The target is an anti-sigma factor antagonist from Desulfovibrionaceae.

Target sequence: MEKLTLTHVGNALMLRYVGEITLEITGDLKRRLDAELDGNSVGTVVIDLSDVTFMDSSGIGFLVSVNTRMRSAGRSFYLYRLSKPVEKTLGLVQLLQFFQILADETALAAVCA

Starting binder sequence: SNARERFLSSIKEALEKKYSGEEAERLFEKLKELVDKREYSEKEYEHLEMVIKTIVERQKNPELVAEIFSFIFQ

Predicted structure:
């Protein structure tokens, strides 16, 4: 039930997901995130992936899609706390360097102000 | 328009550097079909160009590239 959490922290919207990110889930994640972005003035999106146990190409597409929406609007997008499966998946497709990844809570606090 | 043409030309070049002519052509036509389902702003084309070029230049598997294209543009 509480696999997906959306929380406003300062000017940022924090998305946290627990479990597997696959095609069945990415449509819902995008729909829920877009609804929040359409309804609120949000300068930054952060996605916490520390408890994601698996991610496939649909998950990669989701992350890129949100990144594109935010960056093209002059806003910021970050990933935070990659689980080992997510890190491996992004590394295998060689997209780790593409995303801005927050290493710790200090970096996270800096972008949420 | 002009941003679209610059985007497509840039990606076509990247695909042709990476893949055989037949594979590059197939991937380019798939990308063009997906991109043309919507209109994008100039800034969106600029960002998509960076993303797509990164994927093309760093991925070894053209079938995975095609799959990622589909999910990016859904």
């Amino acid at each position: 039930m509480e696999k997906l959490t959306l929380t406003h922290v300062g000017n940022a919207l924090m998305l946290r997901y627990v479990g597997e990110i696959t095609l069945e889930i990415t449509g819902d994640l995008k729909r829920r995130l877009d609804a929040e972005l359409d309804g609120n003035s949000v300068g930054t999106v952060v996605i916490d992936l520390s408890d994601v146990t698996f991610m496939d190409s649909s998950g990669i597409g989701f992350l890129v899609s949100v990144n594109t929406r935010m960056r093209s609007a002059g806003r910021s997008f970050y990933l935070y706390r990659l689980s080992k499966p997510v890190e491996k998946t992004l590394g295998l497709v060689q997209l780790l360097q593409f995303f801005q990844i927050l290493a710790d809570e200090t970096a996270l606090a800096a972008v949420c102000a | 328009s002009n941003a679209r043409e610059r985007f497509l030309s840039s990606i076509k070049e990247a695909l042709e550097k990476k893949y055989s002519g037949e594979e590059a052509e197939r991937l380019f036509e798939k990308l063009k079909e997906l991109v043309d389902k919507r209109e994008y702003s100039e800034k969106e084309y600029e960002h998509l160009e960076m993303v797509i070029k990164t994927i093309v230049e760093r991925q070894k598997n053209p079938e995975l590239v095609a799959e990622i294209f589909s999910f990016i543009f859904q």

All structures and outcomes described here are computational predictions, and none has been tested experimentally.

## Variant 1: H47Q

H47Q, in the binder's third helix, ranked higher than the starting design and became the reference. The starting design had no reliable placement on the target, whereas Q47 lay against target residues T68, R71 and S72. A flexible, neutral amide may have suited this polar patch better than the histidine ring.

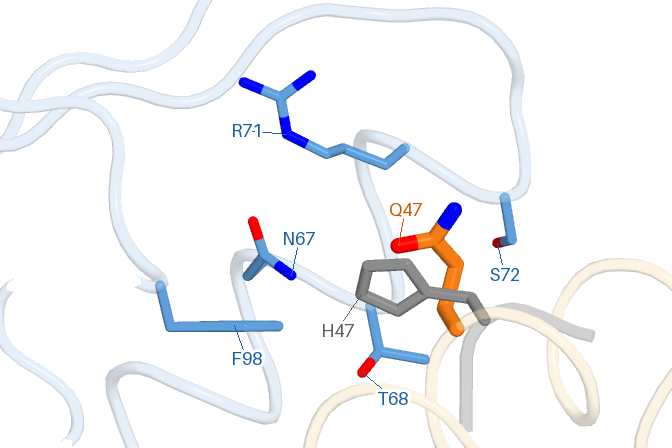
H47Q near target residues T68, R71 and S72, with the old side chain gray, the new one orange and the target's residues blue. These views use one predicted model apiece and draw its polar contacts as dashes; the text goes by what most predictions agree on, which may be fewer bonds.

## Variant 2: E44Q+T54V+F71Y

E44Q+T54V+F71Y gave a predicted loss and was dropped. In the reference, binder E44 and T54 on helix 3 touched target S72 and L95, respectively, while F71 on helix 4 rested on target L23, S57 and S58. The variant could not be docked with confidence, and no single mutation could be blamed.

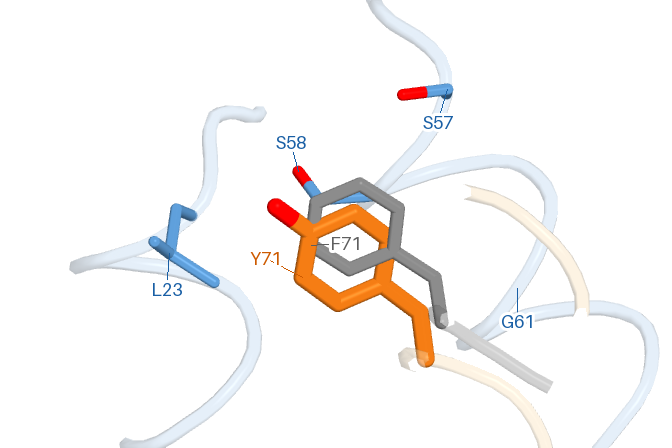
F71Y with target residues L23, S57, S58 and G61.

## Variant 3: L48M+V51I+F71L

L48M+V51I+F71L ranked far lower, leaving the reference unchanged. Binder L48 had met target T68, and V51 had fitted against target V64 and F98; these contacts, like those of F71, became uncertain. All the replacements were hydrophobic, which suggests that shape mattered as well as nonpolar character.

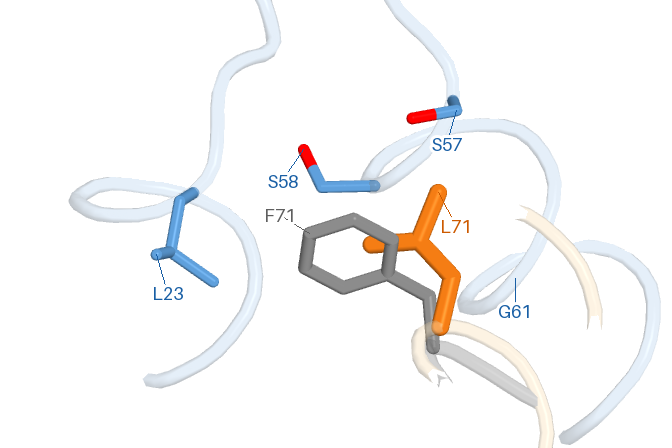
F71L, overlaid on the reference pose, near target L23, S57, S58 and G61.

## Variant 4: T54R

With T54R the modelled interaction got stronger, and the mutation was kept. Threonine had only touched target L95. Arginine hydrogen-bonded to the target's Q94 backbone and to Q97, and lay along Q97 and F98. Its long stem and hydrogen-donating tip probably suited this loop, which mixes polar and hydrophobic groups.

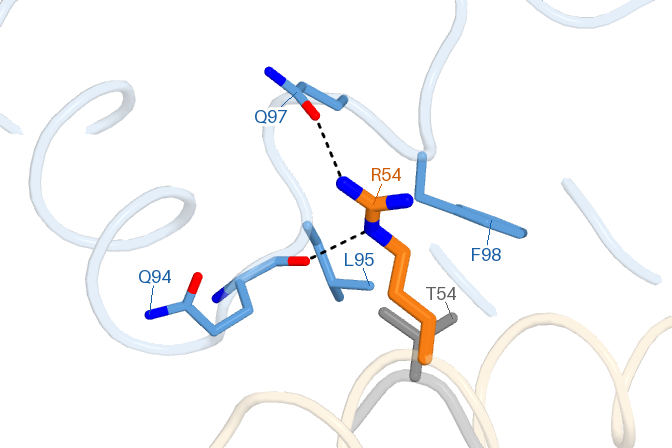
T54R beside target Q94, L95, Q97 and F98.

## Variant 5: R54L

R54L was expected to hurt, so arginine stayed. Leucine retained contact with target F98, but its side chain could not make arginine's hydrogen bonds, and binder V51 lost touch with target L95. A new backbone hydrogen bond from binder R58 to target Q94 apparently did not compensate.

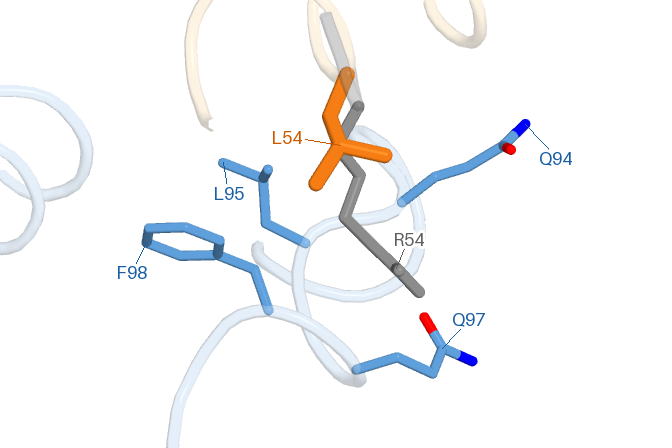
R54L with target residues Q94, L95, Q97 and F98.

## Variant 6: E67D

E67D, in helix 4, was predicted to be neutral and was not adopted. Glutamate had hydrogen-bonded to target S57, which the shorter aspartate only grazed. Either that bond contributed little, or a new contact between binder L64 and target V93 offset its loss.

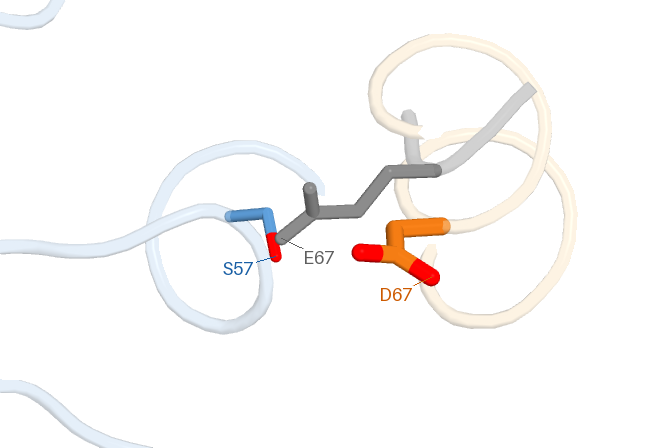
E67D next to target S57.

## Variant 7: E44D

E44D produced a large predicted loss and was discarded. Glutamate had rested against target T68 and S72. Aspartate formed a hydrogen bond to S72 but no longer reached T68, and binder V51 lost its contact with target L95. With the charge unchanged, the shorter reach was a plausible cause.

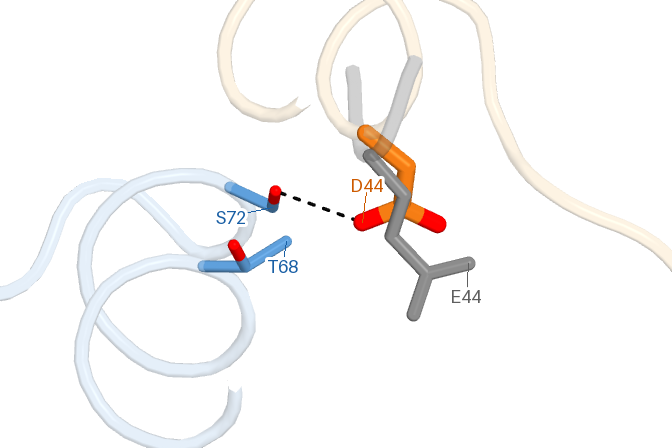
E44D near target T68 and S72.

## Variant 8: R54I

R54I was predicted to be strongly deleterious, and the reference stood. Arginine's links to target Q94, Q97 and F98 gave way to an uncertain binding mode. Like leucine, isoleucine lacks a polar tip; it also branches close to the backbone, which may have made it harder to fit here.

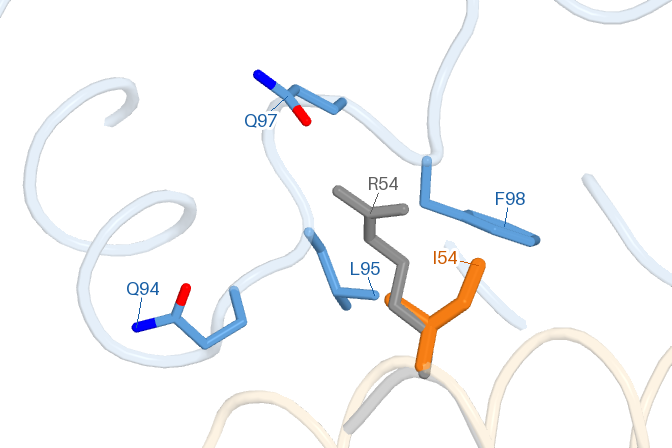
R54I, superimposed on the reference pose, with target Q94, L95, Q97 and F98.

## Variant 9: E44H

E44H brought a predicted gain and joined the reference. Histidine kept the contacts with target T68 and S72 and added R69, perhaps because its ring offered a broader packing surface. Farther along the binder, R58 and Q59 gained hydrogen bonds to target Q94 and V93, respectively, although V51 lost contact with target L95.

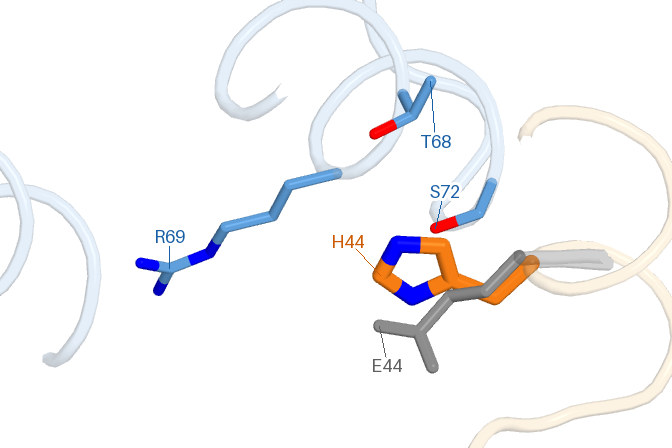
E44H against target T68, R69 and S72.

## Variant 10: Q47Y

Q47Y made the modelled interaction much weaker and was set aside. Tyrosine still touched target R71 and S72 but lost glutamine's contact with T68, while binder H44 gained a hydrogen bond to S72. These modest changes did not readily explain so large a drop.

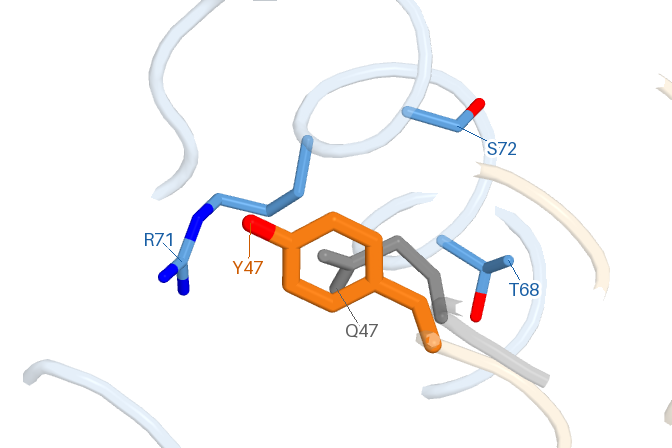
Q47Y with target residues T68, R71 and S72.

## Variant 11: F71M

F71M ranked lower, so phenylalanine remained. Methionine touched the same target residues, L23, S57 and S58, but binder R54 lost contact with target F98 and binder I68 with target I60. Despite a new hydrogen bond from binder Q74 to target T26, the flexible side chain may have seated the binder less well.

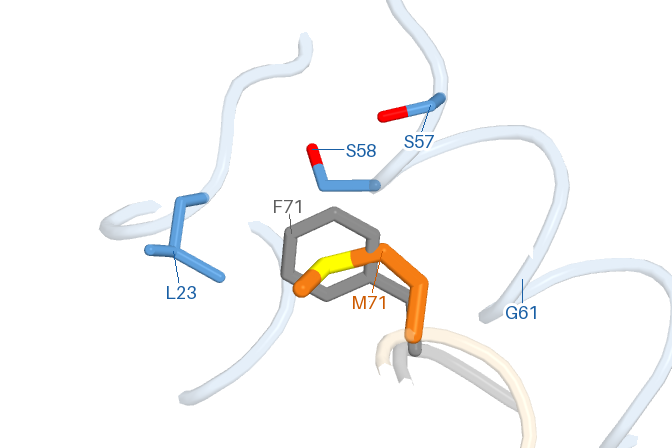
F71M beside target L23, S57, S58 and G61.

## Variant 12: V51P

V51P was expected to hurt badly and was not retained. Valine had nestled against target V64 and F98, whereas the proline variant had no dependable docked structure. Proline lacks a backbone NH and can bend a helix, possibly disturbing the fit in this particular sequence.

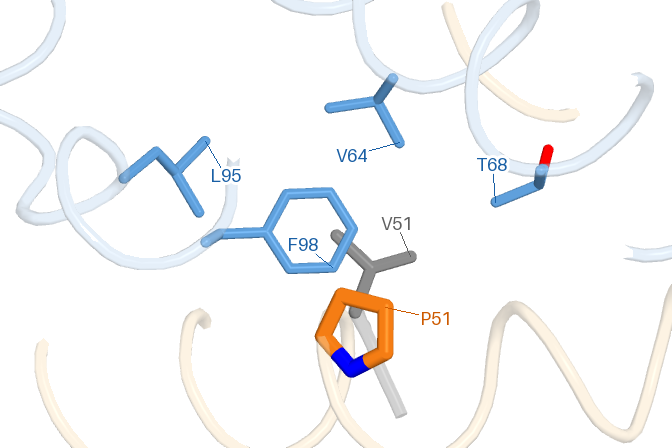
V51P, laid onto the reference pose, near target V64, T68, L95 and F98.

## Variant 13: F71T

For F71T the predicted loss was large, and the reference was unchanged. Phenylalanine had spanned target L23, S57 and S58, but with threonine the binder's placement became uncertain. This short, branched side chain may have been unable to reach across the site.

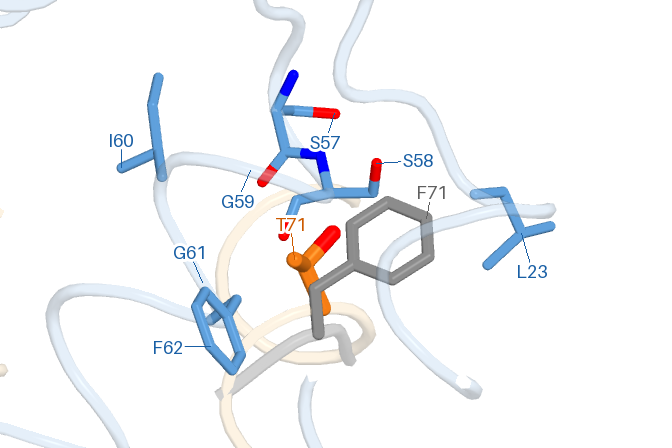
F71T, overlaid on the reference pose, with target L23 and the stretch from S57 to F62.

## Variant 14: H44S

H44S was predicted to be deleterious, so histidine was kept. Serine hydrogen-bonded to target S72 but gave up T68 and R69, and binder Q59 shifted from target V93 to the L92 backbone. As with aspartate, a bond to S72 seemed a poor substitute for packing on T68.

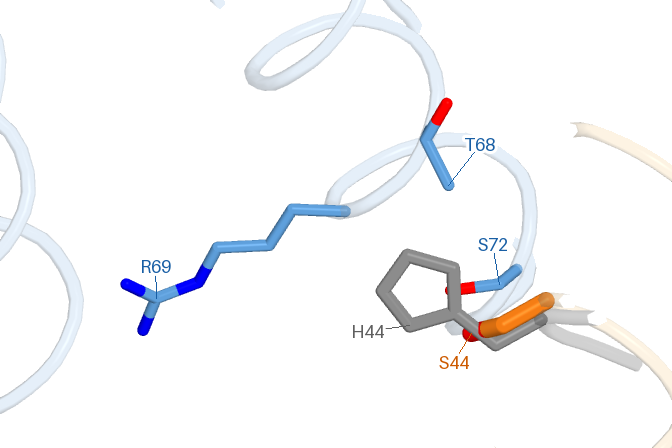
H44S near target T68, R69 and S72.

## Variant 15: Q47Y+V51P+F71Q

Q47Y+V51P+F71Q ranked higher and became the reference, although Q47Y and V51P had each ranked far lower alone. Y47 again met target R71 and S72 without T68, and P51 preserved valine's contacts with target V64 and F98. Q71 left target L23, hydrogen-bonded to T26 and lay against S58 and G61.

Elsewhere, binder M50 reached target F98 as R54 left it, and binder R58 switched its hydrogen bond from target Q94 to the L92 backbone. The mutations may have supported a slightly different fit together. F71Q was never tested alone, so it could not be given the credit.

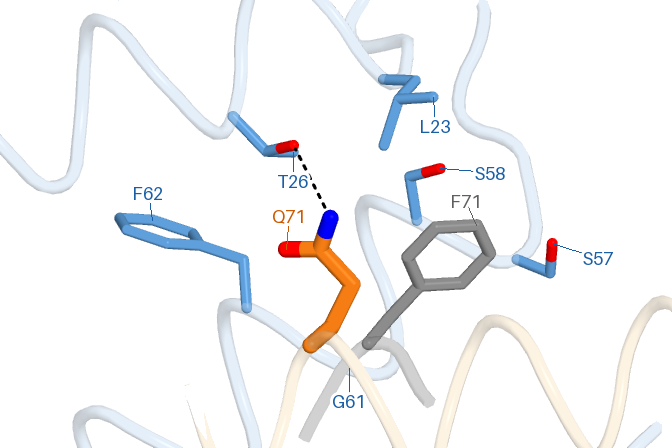
F71Q among target residues L23, T26, S57, S58, G61 and F62.

## Variant 16: L15F+M50V+F69L

L15F+M50V+F69L was predicted to be beneficial and was carried forward. Binder positions 15, in helix 1, and 69, in helix 4, had no lasting target contact before or after, and M50V removed a contact with target F98. However, binder R54 and E57 gained hydrogen bonds to target Q94, and I55 met target V93. The effect may have been indirect, through packing within the binder, and the individual contributions were unresolved.

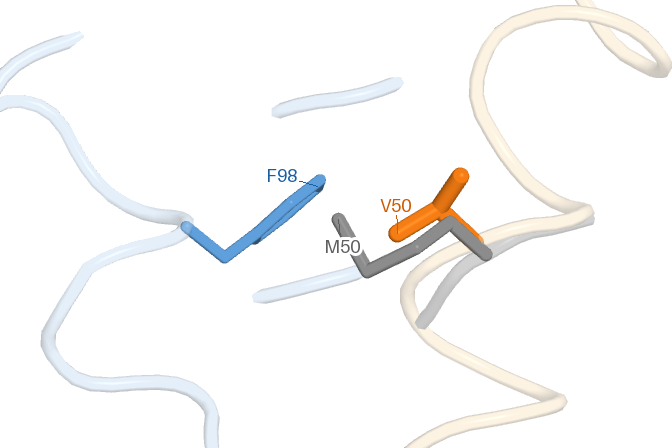
M50V near target F98.

## The resulting design

Variant 16 was the best design overall, ranking far above the start with a confidently predicted interface. It carried L15F+E44H+H47Y+M50V+V51P+T54R+F69L+F71Q.

Final binder sequence: SNARERFLSSIKEAFEKKYSGEEAERLFEKLKELVDKREYSEKHYEYLEVPIKRIVERQKNPELVAEILSQIFQ

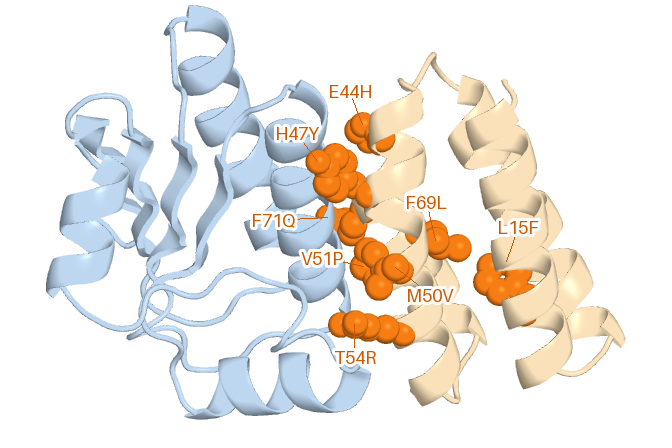
The final complex, with the target pale blue, the binder pale orange and side chains that differ from the start as orange spheres.

## What the predictions favor

The predictions favored an interface carried by binder helices 3 and 4. At position 44, they preferred a side chain large enough to pack on target T68, with histidine best and the short aspartate and serine worse. Binder L48 also covered T68, while compact nonpolar residues at 51 met target V64 and F98.

At the target's L92 to F98 stretch, long hydrogen-bond donors were favored. Arginine at binder position 54 outranked threonine, leucine and isoleucine. In the final model it bonded to target Q94, supported by binder E57 and R58, with I55 against target V93 and L95.

On helix 4, binder I68 and I72 supplied hydrophobic packing around target I60, G61 and V64, and position 67 tolerated either acidic residue. Position 71 favored phenylalanine over methionine and especially threonine, or else glutamine bonding to target T26 when accompanied by Y47 and P51. Those two were favored only in that combination, and the predictions argued against introducing either alone.